# Designing a minibinder for a Helicobacter YaaA family protein

The binder covers a patch of helices and loops on a YaaA family protein from Helicobacter. This surface presents tyrosines, a histidine and a valine, along with lysines and arginines.

Target sequence: MWILFSPSEKKRTSHSQEIQSKKGFYKDFLTPNLKEVLDSYHAFLTSASDEELKRLLGVKKLNIDEIALLQNIFKTPLLKAILRYDGVAFRALDYENLPLNSQEYIDRQVLIFSNLFGLLRANCCIPYYDVKQGIGFLEFESKKFYASYKEKYFQFLDKEKEILDLRAGFYQQCLPIPPKFLVYEPIFIKNQKKVSHYAKYYRGILLKECANKNVKTLSELENLLIEGLKILDIKRNITTSKVFIYYEVTP

Starting binder, 64 residues: SRKEYILAEIKDFLAFFAKLGGDVDDFSDFDLDEYTFVSDDGSEFSDSERDDIREAIDELLDSL

Here is the predicted structure of the unmutated complex.
Amino acid sequence: MWILFSPSEKKRTSHSQEIQSKKGFYKDFLTPNLKEVLDSYHAFLTSASDEELKRLLGVKKLNIDEIALLQNIFKTPLLKAILRYDGVAFRALDYENLPLNSQEYIDRQVLIFSNLFGLLRANCCIPYYDVKQGIGFLEFESKKFYASYKEKYFQFLDKEKEILDLRAGFYQQCLPIPPKFLVYEPIFIKNQKKVSHYAKYYRGILLKECANKNVKTLSELENLLIEGLKILDIKRNITTSKVFIYYEVTP
Amino acid sequence: SRKEYILAEIKDFLAFFAKLGGDVDDFSDFDLDEYTFVSDDGSEFSDSERDDIREAIDELLDSL
């Protein structure tokens, strides 16, 4: 079963598990031909105005040390994608403190949707970078980028039949999953409304529970007891092969 | 409004996350767009709306 996961805006700039960069570090990534995208990103960072950089990075004031790290993308240390991201979902998961077998499950089953490198394995080692969701640079934009690699990604996904979709809506729009896959999407409800930050937190918790219990099928997921979550309803759409699991958040 | 909903959710989640030992600084200005999911209206945030919500979040976090 594949597990599809979102990136986070917050990222670690350093970590004890960083490795030294190497020439062509991106050549083994799932997305081919990344040199042109990365050259374009580097060119933008070196030639853009302060206002263009503020827009790209989503900040009111530029941090010179961060800009230097971003500009040095071909040489800065690499870190597993699952450790590079440091948002609420990734903190809830707490990957580095999980048992080795749970980490190995995540390394095999989790695919992360990046805003620069496309689709990533969770253990793919990436440099520090910053591209905000829905923000492009030059000719690059995430939705167009994912659309251009759509067939490559579907061929890779064909190794599994079942998908647990833990992505935010933006990444679902970047790569809609075709009906040949059985797709489960959790929906998180608090006080009779969909939530966002609780959803991020519990996507991380749900992934942790799947890893700790070595969940292999979506049927096993339906029977999983998760602290702070109660299944309210399961809605199945046979035409789209999509199953919505409605969880009540009970923190 | 969507802005008011987002600010209320952030406030409620920060209280929850703090009880778990979470830090407000870990929350600062990151993942703004992950507060948006396919809403009942299905619309994306405009650039103007994103800027307005980011300002309001910054003011909320600064007040804490």

All structures and binding outcomes here are computational predictions, and none comes from an assay. Each trial edits the parent, meaning the best binder so far, and is compared with it.

## Trial 1

Do you think F13H pushes predicted affinity up or down? Sharply down, so the parent stays.

Binder F13, in helix 1, nestles against target V88, H197, Y198 and Y201. With histidine, no reliable bound arrangement emerges. A smaller, more polar ring probably suits this largely hydrophobic patch poorly.

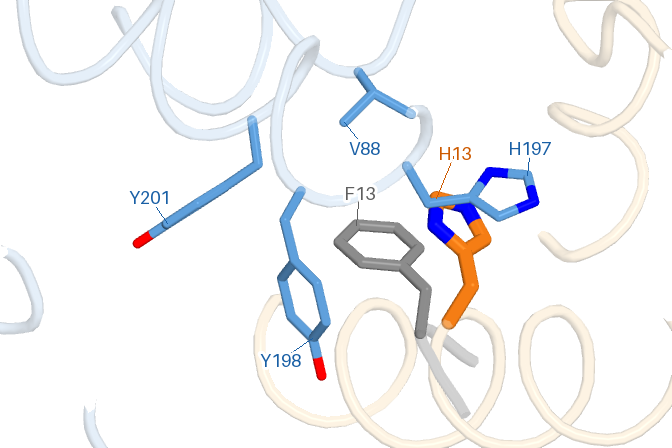
F13H beside target V88, H197, Y198 and Y201, with the old side chain gray, the new orange and target residues blue. The close-ups each come from a single predicted structure, whose polar contacts are dashed; some don't hold up in repeat predictions, and the text doesn't count them.

## Trial 2

Does the variant with D25S, F27L and F37D retain, exceed or fall short of the parent's predicted binding? It exceeds it and becomes the parent.

In the binder's loop, S25 gives up a marginal contact with target K10, and L27 only grazes target V88, where F27 rests on both V88 and H197. Position 37, in helix 2, brushes target K194 either way. These thinner contacts do not explain the gain, and no single edit can be credited.

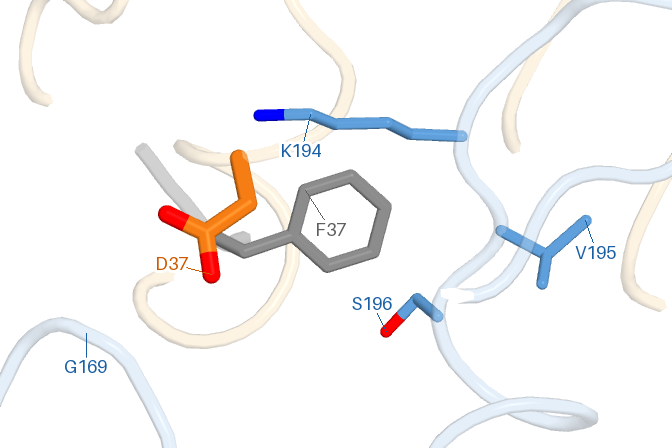
F37D with target G169, K194, V195 and S196.

## Trial 3

What does F13E do to complex formation? It is predicted to be strongly disfavoured, and the edit is dropped.

The ring that lies against target V88, H197, Y198 and Y201 is gone, and the binder cannot be placed with confidence. Burying a carboxylate here is probably costly.

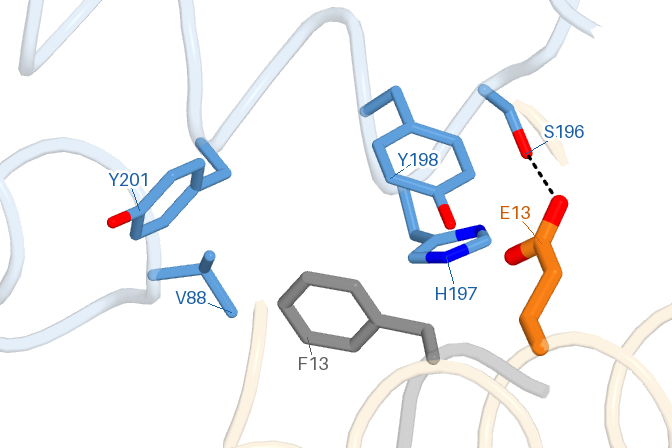
F13E with target V88, S196, H197, Y198 and Y201.

## Trial 4

In your view, does L14A raise or lower predicted affinity? It raises it, and A14 is carried forward.

Neither side chain at this helix 1 position steadily touches the target, and binder D12 loses a backbone hydrogen bond to target Y198. Alanine suits helices, but the contacts leave the improvement unexplained.

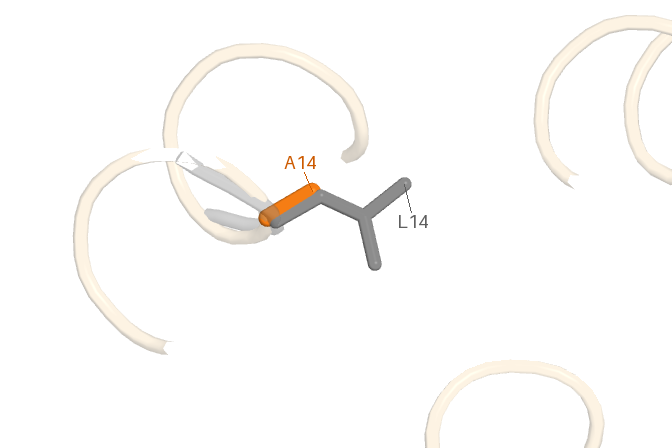
L14A, with no target residue near enough to draw.

## Trial 5

With E34D, D37F and V38D, is modelled binding retained, exceeded or reduced? It is roughly retained, and the parent stays.

All three sit in helix 2. Binder D34 trades glancing contacts for packing and a hydrogen bond with target S196. F37 skims target K193, D38 has no steady partner, and binder D12 stops packing against target Y198. Gains and losses may cancel.

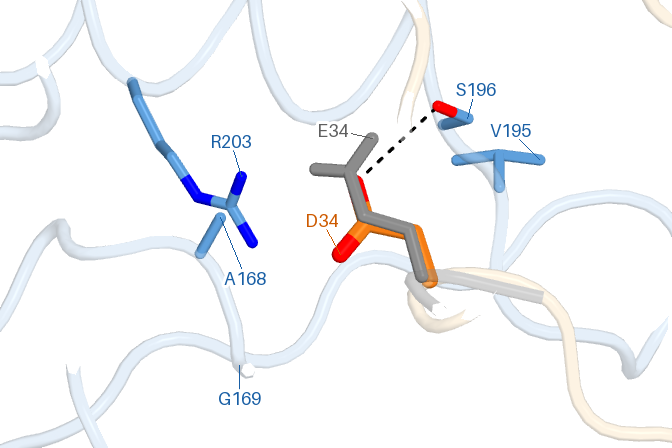
E34D, with the old binder laid onto the new pose, near target A168, G169, V195, S196 and R203.

## Trial 6

How do E4L, Y5R and D40E affect complex formation? They are predicted to leave it about the same, and none is kept.

Binder positions 4 (helix 1) and 40 (a loop) make no lasting target contact. In helix 1, Y5 lies against target K193 and hydrogen-bonds to the K194 backbone, whereas R5 brings a positive charge near K193. New contacts elsewhere, including a salt bridge from binder E55 to target K60, bring no net gain.

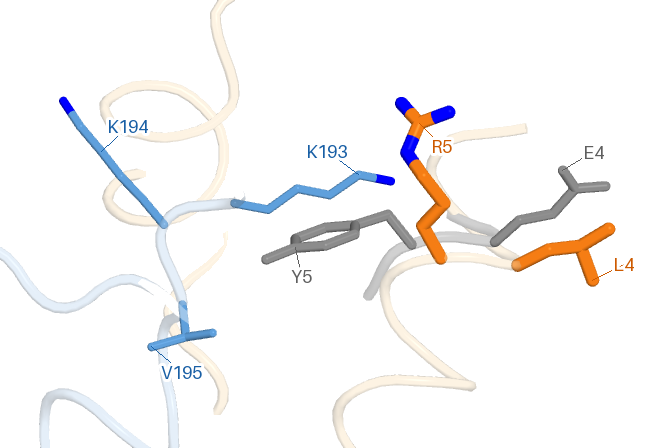
Y5R and E4L with target K193, K194 and V195.

## Trial 7

Would you expect Y5R alone to move predicted affinity up or down? Neither direction, it seems, so Y5 stays.

Arginine again replaces the tyrosine's packing and hydrogen bond with a like charge near target K193. Those contacts apparently contribute little, and water may screen the repulsion.

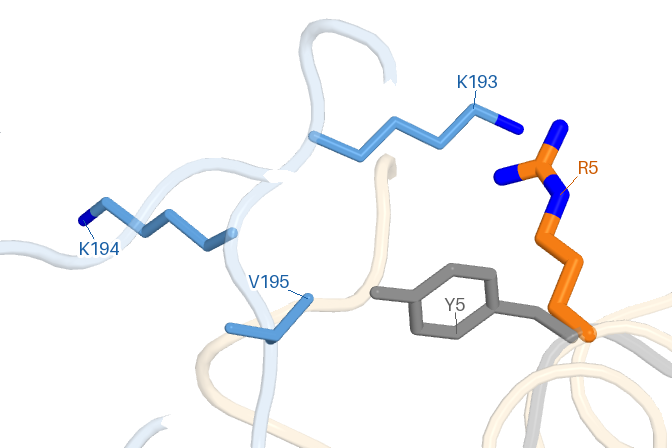
Y5R with target K193, K194 and V195.

## Trial 8

Does the D31T variant match, exceed or trail the parent's computed binding? It roughly matches it and is not adopted.

This binder loop residue swaps a hydrogen bond with target Q133 for packing against it. Threonine's methyl group may make that an even exchange.

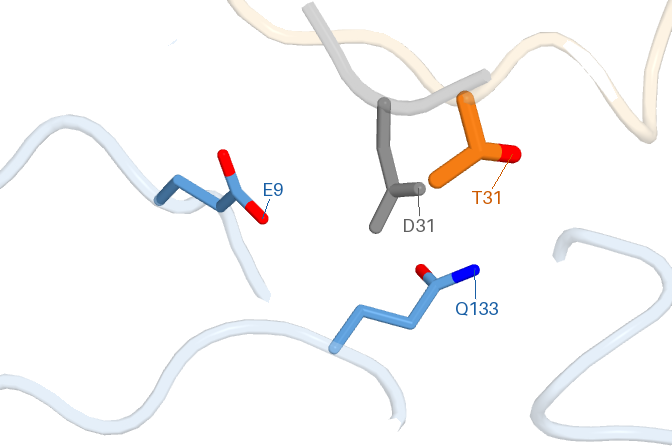
D31T with target E9 and Q133.

## Trial 9

What outcome do you predict for F17W? Complex formation is predicted to be favoured, and W17 joins the parent.

Binder F17, in helix 1, only just reaches target R91 and Y201. Tryptophan settles against both and against target V88. Its larger ring system probably fills space that phenylalanine leaves open, one helical turn from binder F13.

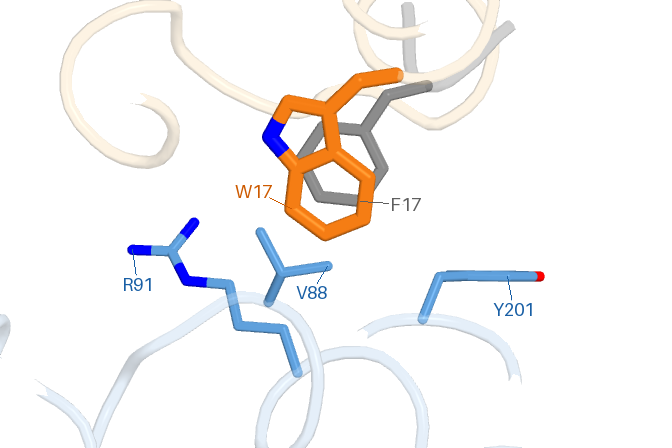
F17W with target V88, R91 and Y201.

## Trial 10

Do you think L27M with F30V pushes predicted affinity up or down? Up, and both loop edits are kept.

Binder M27 preserves leucine's packing and backbone hydrogen bond with target H197, while position 30 remains in light contact. Elsewhere, binder E9 gains a salt bridge to target K190 and binder S25 a hydrogen bond to target K10, although binder Y5, E9 and D12 lose contacts. The benefit may come from the interface resettling, and neither edit is isolated.

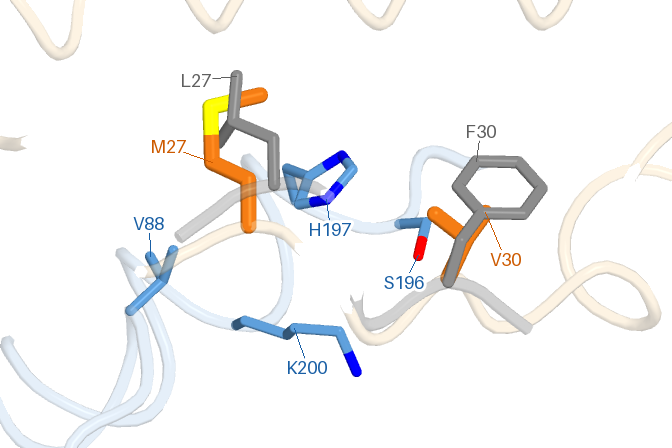
L27M and F30V with target V88, S196, H197 and K200.

## Trial 11

Does the variant with D26P and D29L retain, exceed or fall short of the parent's predicted binding? It roughly retains it, so the parent stands.

In the binder's loop, P26 gives up salt bridges to target K10 and R91 but lies against both, plus G87 and V88. L29 removes a negative charge near target E9. Added packing and reduced repulsion may offset the loss, as may a new bridge from binder D23 to target R91.

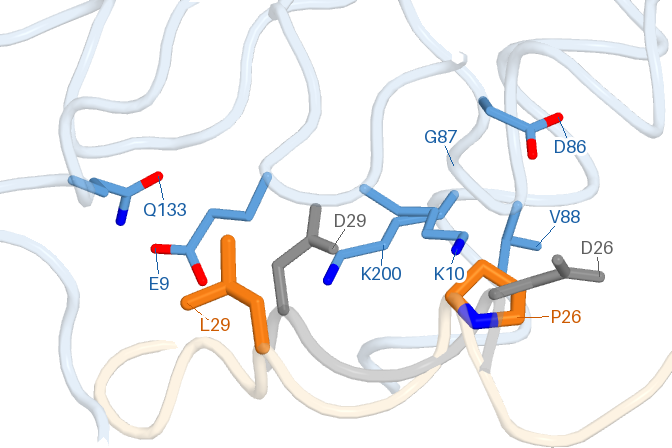
D26P and D29L with target E9, K10, D86, G87, V88, Q133 and K200.

## Trial 12

How does complex formation respond to F13S? It is predicted to be disfavoured, and F13 stays.

Serine still touches target Y198 but loses V88, H197 and Y201. It is probably too small and polar to cover the patch, though the setback is milder than with histidine or glutamate in earlier parents.

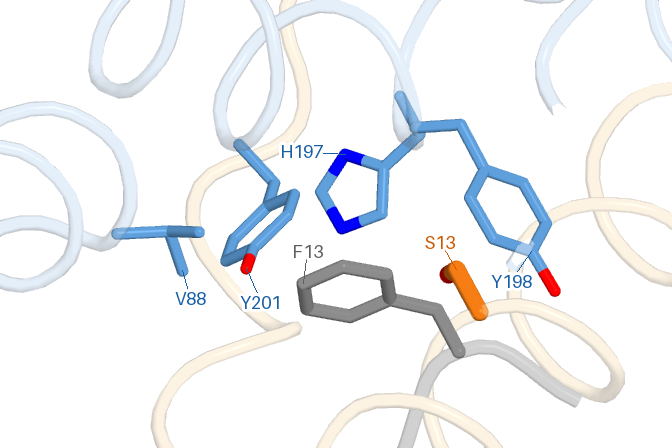
F13S with target V88, H197, Y198 and Y201.

## Trial 13

Which way would you say E9D moves predicted affinity? Neither way appreciably, and it is not kept.

The shorter helix 1 side chain loses the salt bridge to target K190 and rests on target V195. Other contacts, including a bridge from binder E34 to target R203, may compensate.

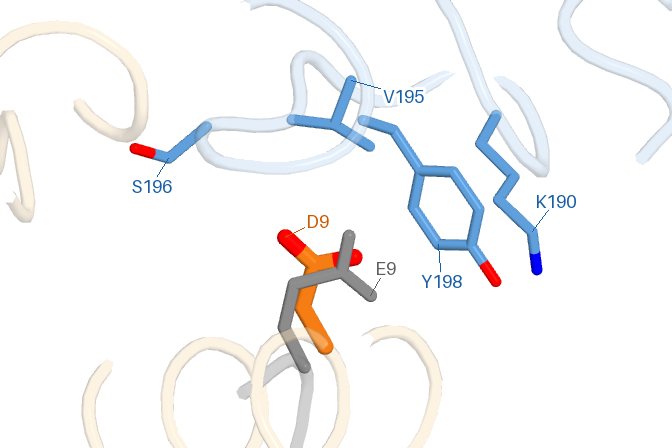
E9D with target K190, V195, S196 and Y198.

## Trial 14

Does E9L with Y35D match, exceed or fall short of the parent's modelled binding? It falls short, and both edits are dropped.

Binder L9 trades the bridge to target K190 for packing against H197. In helix 2, D35 loses the tyrosine's contact with target S196, but gains a salt bridge to K200 and a backbone hydrogen bond with H197. The new polar contacts may not repay the losses, but either edit could be responsible.

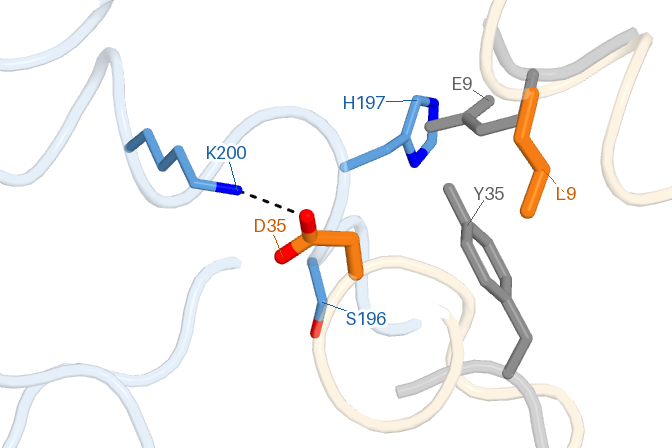
Y35D and E9L, with the old binder laid onto the new pose, near target S196, H197 and K200.

## Trial 15

What do F13V, F16M and Y35H do to complex formation? It is predicted to be strongly disfavoured, so the parent remains.

In the parent, F13 covers its hydrophobic patch, its helix 1 neighbour F16 meets target Y198, Y201 and P251, and Y35 meets target S196. The variant has no dependable bound structure. Losing F13 is a plausible cause, given the earlier trials, but the other edits may contribute.

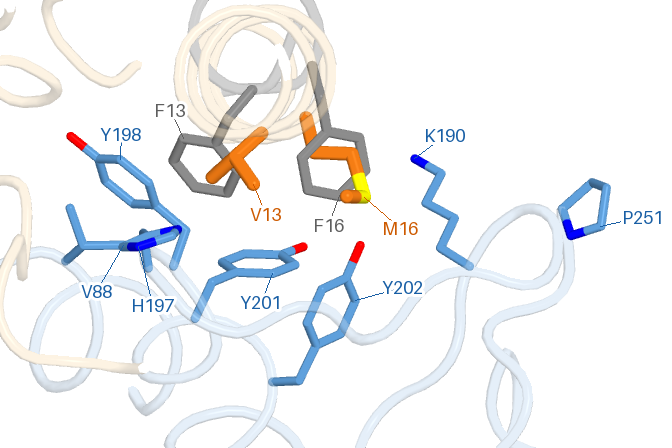
F13V and F16M with target V88, K190, H197, Y198, Y201, Y202 and P251.

## Trial 16

In your opinion, do Y5Q, S25Y and V38S send predicted affinity up or down? Down, and none is kept.

Binder Q5 still lies against target K193, while S38 loses a faint contact there. Y25 lacks serine's hydrogen bond to target K10, and binder F16 parts from target P251. A bulky ring may fit the loop poorly, though this trial cannot single it out.

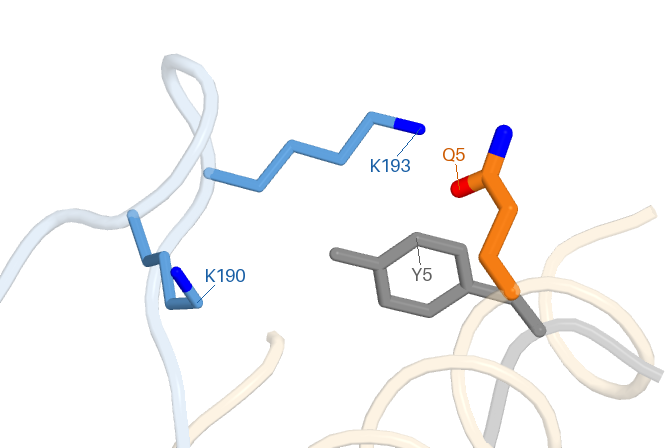
Y5Q with target K190 and K193.

## Trial 17

Does the R54E variant retain, exceed or trail the parent's computed binding? It roughly retains it and is not adopted.

Binder R54, in helix 3, pairs with target E9 in the starting design but has no steady partner in this parent. Nor does glutamate, which probably explains why the charge reversal matters little.

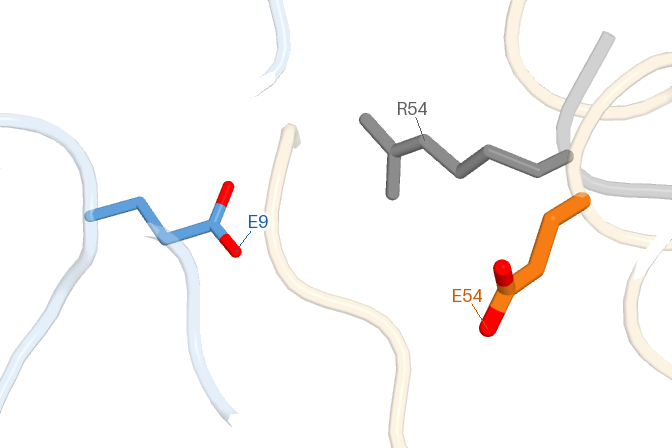
R54E with target E9.

## Trial 18

What do you predict for W17M, D26N and V30L together? Complex formation is predicted to be strongly disfavoured, and the parent stays.

Binder M17 keeps target Y201 but loses V88 and R91. Neutral N26 exchanges salt bridges with target K10 and R91 for hydrogen bonds to the D86 and G87 backbone. Binder L30 remains marginal. Since trial 9 favours tryptophan and trial 11 tolerates losing those bridges, W17M is the likeliest cause, though it is not isolated.

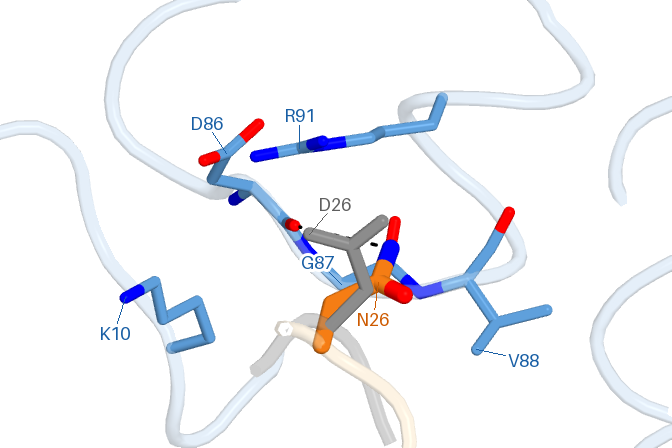
D26N with target K10, D86, G87, V88 and R91.

## What this target wants

The best design comes from trial 10. It carries L14A, F17W, D25S, F27M, F30V and F37D, and is predicted to bind far better than the start.

Final sequence: SRKEYILAEIKDFAAFWAKLGGDVSDMSDVDLDEYTDVSDDGSEFSDSERDDIREAIDELLDSL

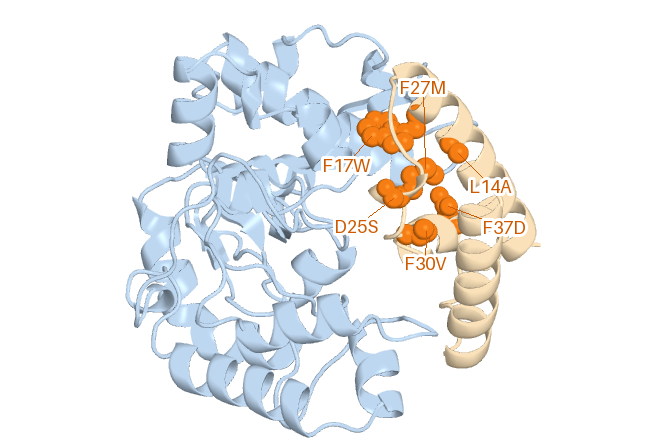
The final complex, with the target pale blue, the binder pale orange and side chains that differ from the start as orange spheres.

The predictions favour large aromatic side chains on helix 1, covering target V88, H197, Y198 and Y201. Phenylalanine at binder position 13 and tryptophan at 17 have the clearest support. Binder F16 and L20 extend that face, though neither is tested alone. Alanine is preferred to leucine at 14.

Around this core, the favoured design meets positive charges with acidic or small polar groups: binder E9 and D12 at target K190, S25 and D26 at target K10, and D31 at target K200. Several of these contacts appear exchangeable. Binder M27 and V30 are favoured as a pair, while positions 5, 31 and 54 tolerate the single edits tried.

Above all, the predictions argue against polar or charged replacements at binder position 13. More tentatively, they discourage combinations that strip the aromatic side chains from 16, 17 or 35, or put a bulky one at 25.